# Swaps in a minibinder against a putative nickel-responsive regulator

The target is a putative nickel-responsive regulator from the Terrabacteria group.

Target sequence: MALERFGVSMDGELLARFDELVQRQGFPNRSEALRDLVRSALVAADWLDDAAQVLGIISLVYDHHQRDLVQQLLALQHDSGAEVICTTHVHLDHRYCLEVLLARGQAADVRQLAQRLHALRGIARGELSMSPVSASGSHRRRADEEPATAHTHAHQHS

Starting binder: GEKFEVKVRPKLKDEEYVEMLKELKKLVDKVNKKIEDADDDDDRKEALKEFYSNVMKLFKKYANSVDDEDAVILNQYLKVFKKVLDEFLNQ

Backbone model:
């Protein structure tokens, strides 16, 4: 499918700010940055429907010496309607850690999980970013506590 | 055991996605070891700069073969690391 072209007029101050964003975020050119912004705006419009299926990226910066905090993080993830697929844990310094969660589910559930996580005492900062996901099924599944159904068909959603 | 079976459907083949996550895990393990061993802020900041650079290279390695949905996910993941690491590197 061929790319379409169009022209855009902007006032110079806005364009200068856009060029700063392009450089700061590492886009190779204006076109790629604009496509990302348009795609993100279309995503936001889609997940205004609380039932939309989304992939969420939830970040937390927290003091890892707060012992109860880790247990509370795990409890909220377990009790959520959203499914946490994986986590990435990075030590930032002697006190703070970055945790980045990849969560899937309905937009309302992912938002609620993020809000509850970010509200815990000891969270220094947090952010949520969501993207809609297509209805394509997975060809493989594995549950934490359940053995994978041995080498069965991929599930498809259509 | 690790529980990162991904249900998100990136265009990447399952084998490529697993390999990307293994490489990310190696980068995470390496930076965490360097942070634990660091004696001062300069060593810590250098370790974090190296980590971000390597994560950026890793995600760009896979970005050329992903569809638009997967590209958004990878870019959002990278933005999270960049934002947090920039704040800590500039303090």
């Amino acid at each position: 499918m061929a790319l379409e072209r169009f022209g855009v007029s902007m006032d110079g101050e806005l364009l200068a700010r856009f060029d700063e964003l392009v450089q700061r975020q590492g886009f190779p050119n204006r076109s790629e940055a604009l496509r990302d912004l348009v795609r993100s705006a279309l995503v936001a419009a889609d997940w205004l429907d609380d039932a939309a299926q989304v992939l969420g990226i939830i970040s937390l910066v927290y003091d890892h010496h707060q012992r109860d905090l880790v247990q509370q993080l795990l409890a909220l993830q377990h009790d959520s309607g959203a499914e946490v697929i994986c986590t990435t844990h990075v030590h930032l310094d002697h006190r703070y850690c970055l945790e980045v969660l990849l969560a899937r589910g309905q937009a309302a559930d992912v938002r609620q999980l993020a809000q509850r996580l970010h509200a815990l005492r000891g969270i220094a900062r947090g952010e949520l970013s969501m993207s809609p996901v297509s209805a394509s099924g997975s060809h493989r599944r594995r549950a934490d506590e359940e053995p994978a159904t041995a080498h069965t068909h991929a599930h498809q959603h259509s | 055991g690790e529980k990162f079976e991904v249900k998100v459907r990136p265009k990447l083949k399952d084998e490529e996605y697993v390999e990307m996550l293994k490489e990310l895990k190696k980068l995470v393990d390496k930076v965490n070891k360097k942070i634990e061993d660091a004696d001062d802020d300069d060593d810590r900041k250098e370790a974090l700069k190296e980590f971000y650079s390597n994560v950026m290279k890793l995600f760009k390695k896979y970005a050329n073969s992903v569809d638009d949905e997967d590209a958004v996910i990878l870019n959002q993941y990278l933005k999270v690391f960049k934002k947090v690491l920039d704040e800590f590197l500039n303090q």

All structures and outcomes here are computed predictions, not measurements.

## K7F/D14I

Problem: In the starting binder, our first reference, strand residue K7 grazes target I85, and loop residue D14 has no lasting contact. What if both become hydrophobic?

Solution: The variant ranks worse. It has no reliable pose, so neither swap can be singled out.

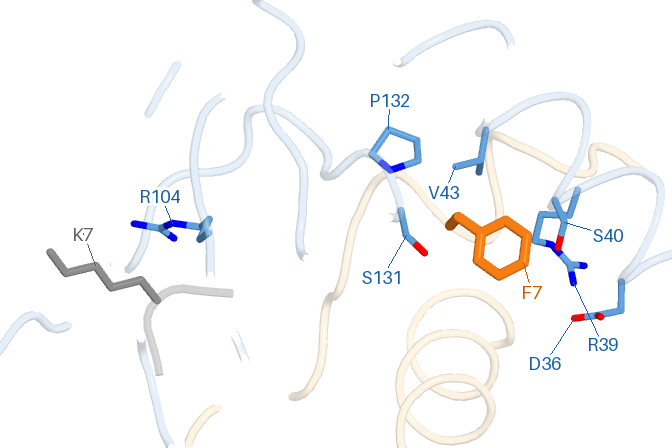
K7F overlaid on the reference pose near target R39, R104 and S131, with the old side chain gray, the new orange and target residues blue. Only one of the repeated predictions is pictured each time, with dashes for its possible hydrogen bonds; the text follows the consensus of the predictions, so the two can differ.

## I35V

Problem: I35, in the binder's first helix, rests against target H91 and D93. How does the shorter valine fare?

Solution: Predicted affinity increases, and this variant becomes the reference. V35 keeps H91 but leaves D93, while the binder shifts and its E69 loses a hydrogen bond to target S134. Less bulk may help it settle, though the contacts show no clear cause.

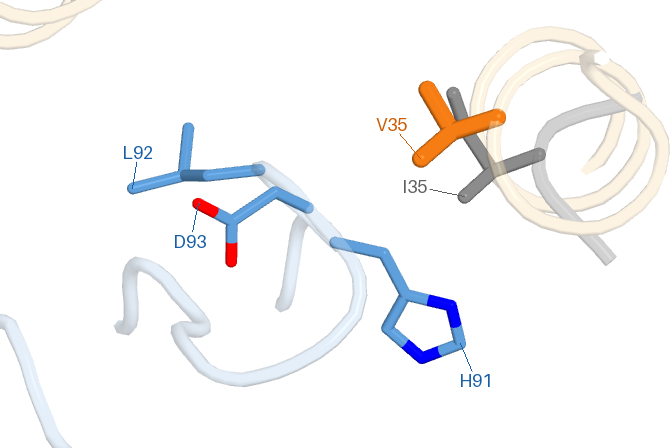
I35V beside target H91, L92 and D93.

## F4P/R44Q

Problem: Binder loop residue F4 has no regular partner. R44, in the second helix, hydrogen-bonds to the backbone of target L92 and contacts D93. What do proline and glutamine change?

Solution: Predicted binding is reduced. Q44 still meets D93 in a shifted pose but loses the backbone bond. Arginine's reach and charge may suit this acidic loop, although P4 could also contribute.

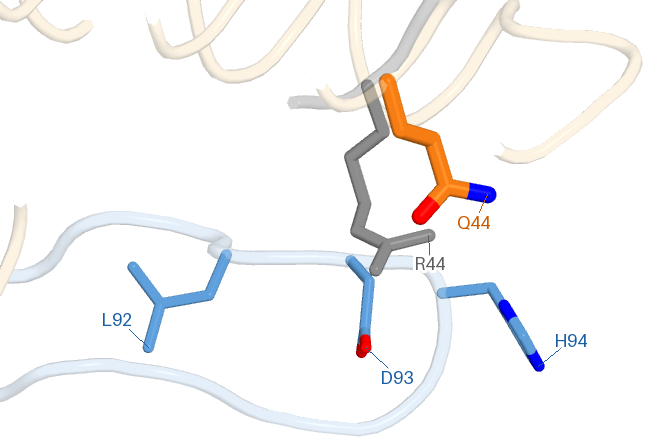
R44Q near target L92, D93 and H94.

## F51S

Problem: F51, in the binder's second helix, lies against target V90. Can serine stand in?

Solution: The swap is predicted to be severely damaging, and no dependable pose emerges. A small polar group probably cannot replace the ring's hydrophobic cover over V90.

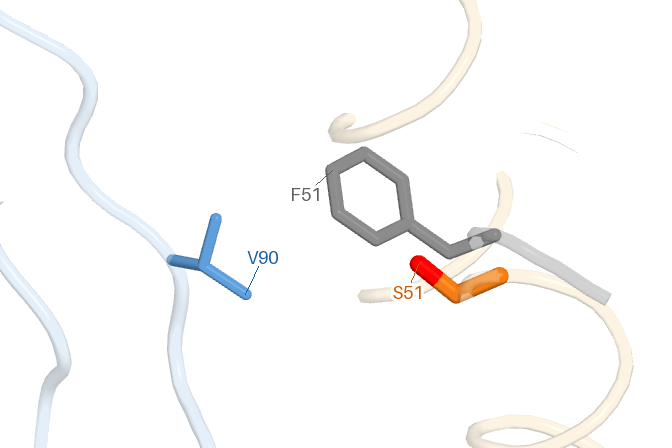
F51S overlaid on the reference pose at target V90.

## V84Q

Problem: V84, in the binder's third helix, contacts V61 and L98 on the target's sheet. What does glutamine do here?

Solution: It is inferior by the score. Q84 keeps L98 and hydrogen-bonds to target S59, but loses V61 as the pose moves. Binder V28 also leaves target V90. The new bond apparently fails to repay the lost hydrophobic fit.

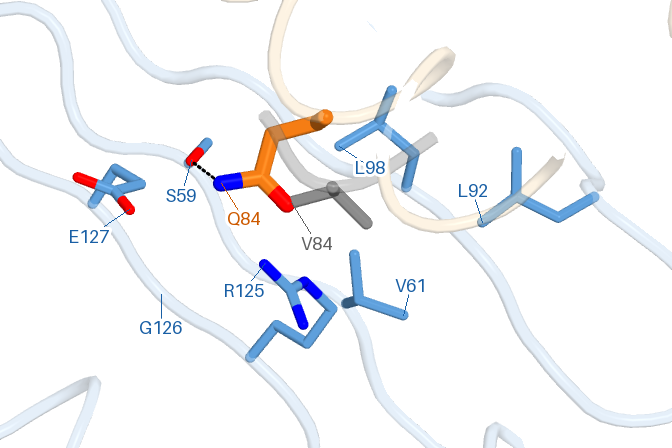
V84Q among target S59, V61 and L98.

## L24Y/D68R/V84M

Problem: Binder L24, in the first helix, brushes target T88. In the third helix, D68 has no stable partner and V84 meets target V61 and L98. How do three larger residues fare?

Solution: The variant ranks far worse. Its placement is uncertain, so crowding is only a guess and the blame cannot be divided.

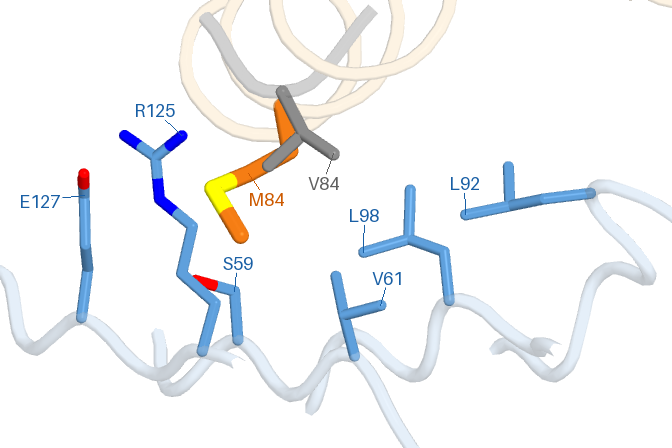
V84M near target V61, L92 and L98.

## P10L

Problem: Binder loop residue P10 makes no consistent target contact. What follows from leucine?

Solution: Predicted affinity decreases. L10 reaches target L55, but the pose changes. Proline may hold the loop in a shape worth more than that contact.

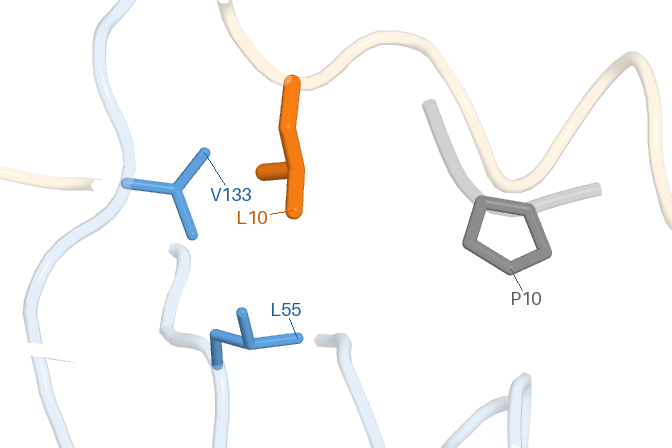
P10L near target L55 and V133.

## P10M/D68I

Problem: Neither P10 in the binder's loop nor D68 in its third helix holds onto the target. What happens with methionine and isoleucine?

Solution: The pair is predicted to be damaging. Neither finds a partner, although the shifted binder gains contacts with target T88 and V90. Losing proline's rigidity may again matter, but D68I confounds the comparison.

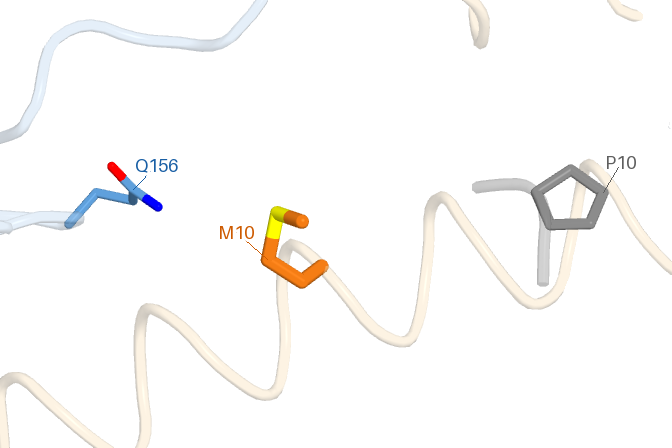
P10M with target Q156.

## N32S

Problem: N32, in the binder's first helix, hydrogen-bonds to the backbone of target H89 and H91. Will another polar residue, serine, serve?

Solution: Predicted binding is sharply reduced, with no trustworthy pose. Asparagine's amide can donate and accept hydrogen bonds along a strand edge, and serine is probably too short to bridge the same groups.

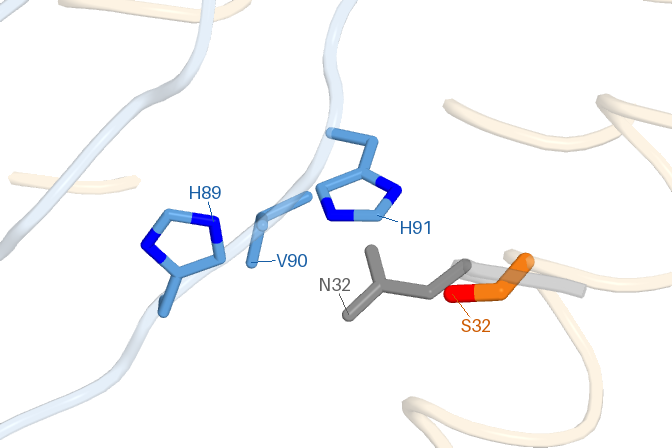
N32S overlaid on the reference pose beside target H89, V90 and H91.

## L24M

Problem: Binder L24 only skims target T88. What difference does flexible methionine make?

Solution: The swap is predicted to be tolerated, ranking about level, and the reference stays. Despite a shifted pose, M24 skims T88 too, suggesting that one similarly sized hydrophobic residue can replace another here.

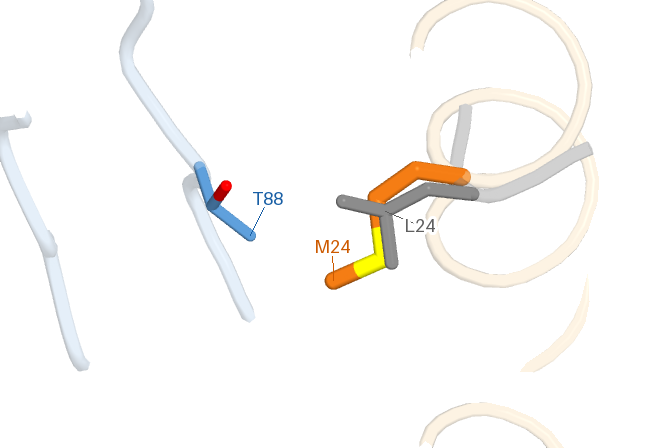
L24M beside target T88.

## K79H/V84L

Problem: In the binder's third helix, K79 forms a salt bridge with target D36 and a hydrogen bond with S40, while V84 sits on target V61 and L98. How do histidine and leucine compare?

Solution: This variant ranks worse. In the altered pose, L84 keeps valine's partners but H79 loses lysine's. Shorter, mostly neutral histidine is a plausible cause, though leucine's bulk may also count.

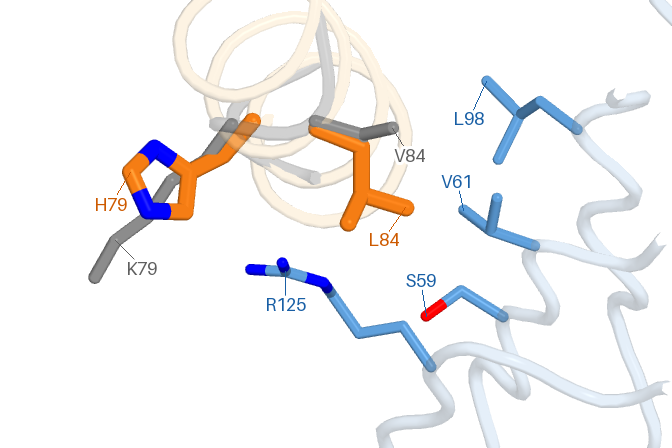
K79H/V84L, with target S59, V61, L98 and R125.

## A63K/D67S/V84M

Problem: Binder A63, in the second helix, has no persistent contact, loop residue D67 grazes target M1, and V84 touches target V61 and L98. What results from swapping all three?

Solution: Predicted affinity falls. K63 and S67 lack partners, and M84 trades V61 for target S59 and R125 as the binder moves. Every variant with a larger residue at 84 has lost ground, suggesting limited room, though only glutamine was tested alone.

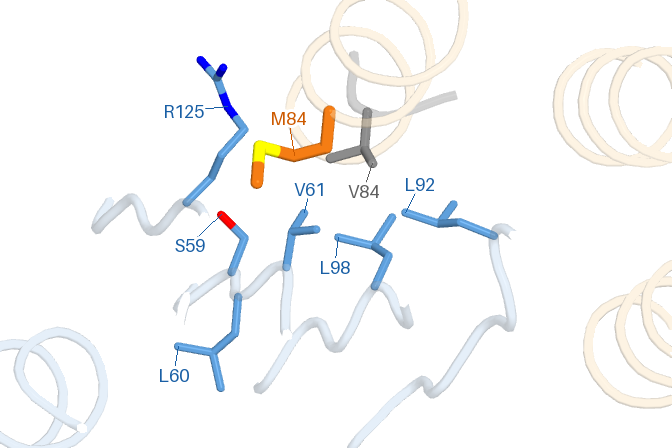
V84M among target S59, V61, L98 and R125.

## D67E/K82F

Problem: Binder D67 lightly touches target M1, and K82, in the third helix, lightly touches target R24. What do glutamate and phenylalanine bring?

Solution: The variant is far inferior by the score. The pose shifts and neither new residue engages the target. Losing such faint contacts does not explain so large a drop.

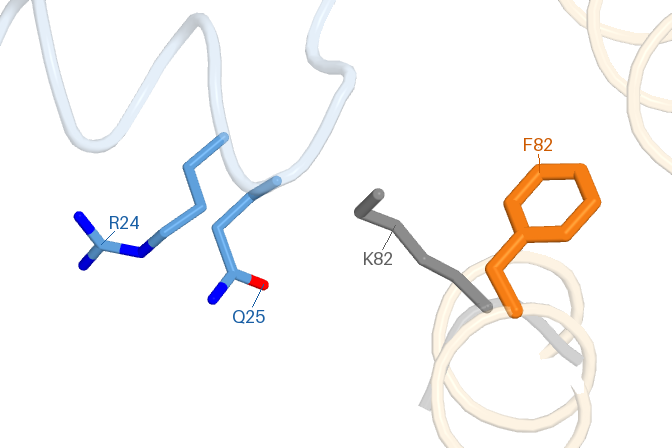
K82F near target R24 and Q25.

## L27A/V35I

Problem: In the binder's first helix, L27 has no regular target contact and V35 meets target H91. What if L27 shrinks and isoleucine returns?

Solution: Predicted affinity decreases steeply. I35 still meets H91 in a shifted pose. Isoleucine already ranked below valine, and A27 may additionally loosen the binder's own packing.

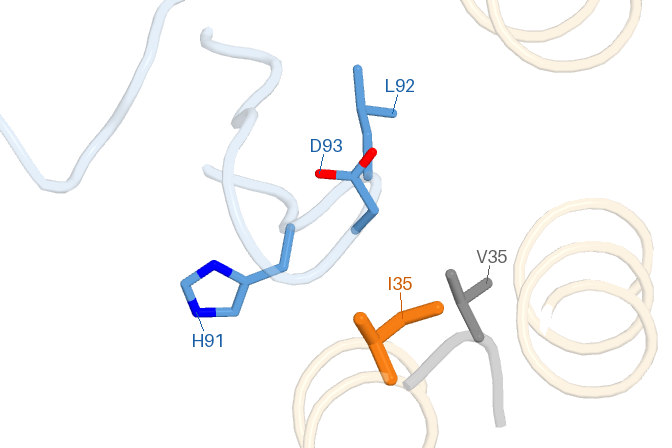
V35I beside target H91, L92 and D93.

## L12I/E69S/V72M

Problem: Binder loop residue L12 has no settled partner. In the third helix, E69 contacts target V133 and hydrogen-bonds to the S134 backbone, while V72 touches target R39. How does this combination rank?

Solution: It ranks worse. The binder moves, and none of the new residues holds a contact. Serine probably lacks glutamate's reach, but that effect is not isolated.

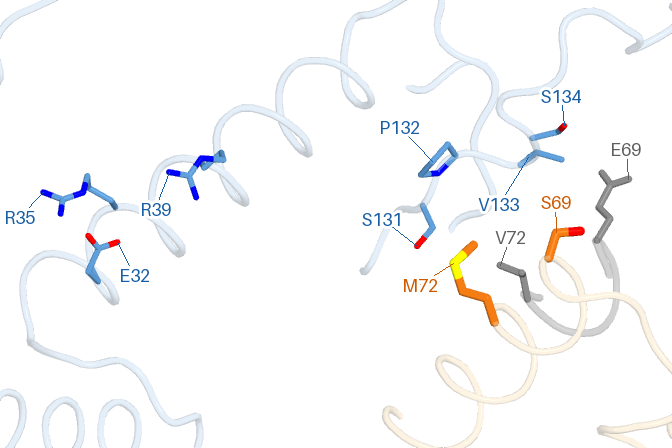
E69S/V72M near target R39, V133 and S134.

## E5G/R9N/L21F

Problem: Binder loop residues E5 and R9 make no lasting contacts, and L21, in the first helix, just reaches target C86. What do glycine, asparagine and phenylalanine do together?

Solution: They are predicted to be advantageous, giving a new reference. In a shifted pose, binder G5, K7 and N9 form backbone hydrogen bonds with target H89, T87 and I85, respectively. N9 also bonds to the backbone of target V84, and F21 settles against C86.

The pattern suggests that the binder's strand now extends the target's sheet. Glycine's flexibility, asparagine's amide and the larger ring could each help, but none was tested alone.

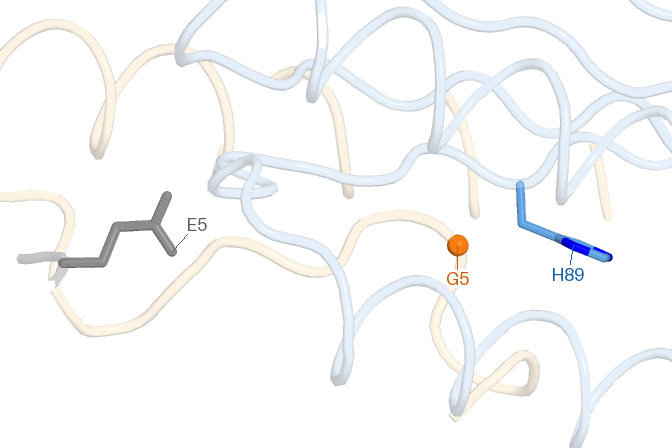
E5G beside target H89.

## E19K/E87L

Problem: Binder E19, in the first helix, has no stable target contact. E87, in the third, forms a salt bridge with target R125. What happens when both acids go?

Solution: Predicted binding is improved, and both swaps are kept. K19 has no partner, L87 lies against R125, and binder E69 regains its bond to the target S134 backbone, lost in the previous variant. Arginine's hydrocarbon stem may suit leucine, although the charge change at 19 could contribute.

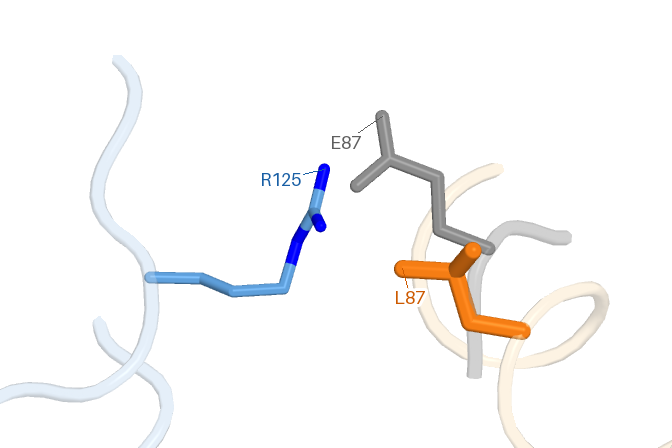
E87L beside target R125.

## The final design

The best design carries E5G/R9N/E19K/L21F/I35V/E87L. It ranks far better than the start, with a confidently predicted interface.

Final binder: GEKFGVKVNPKLKDEEYVKMFKELKKLVDKVNKKVEDADDDDDRKEALKEFYSNVMKLFKKYANSVDDEDAVILNQYLKVFKKVLDLFLNQ

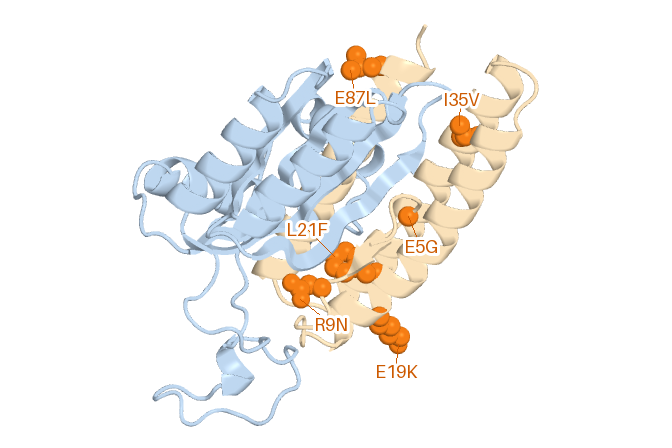
The final complex, with the target pale blue, the binder pale orange and changed side chains as orange spheres.

## What this target wants

The predictions favor a binder that follows the target's strand from I85 to H91. Binder G5, K7 and N9 pair with its backbone, F21 covers C86, and N32 supplies an amide for H89 and H91. A large hydrophobic residue at binder 51 covers target V90, and valine is preferred to isoleucine at 35.

On the sheet's face, the models favor compact V84 against target V61, L92 and L98. Binder I73, Y77, V80, F81 and F88 complete this hydrophobic patch, though they were never varied. Around it, long charged side chains reach polar partners: binder R44 at the backbone of target L92, E69 at S134 and K83 at E127. Leucine is compatible with position 87.

The predictions argue against serine at binder 32 or 51, replacing P10, and enlarging V84, especially to a polar residue. A new contact is not enough if it comes with a poorer fit elsewhere.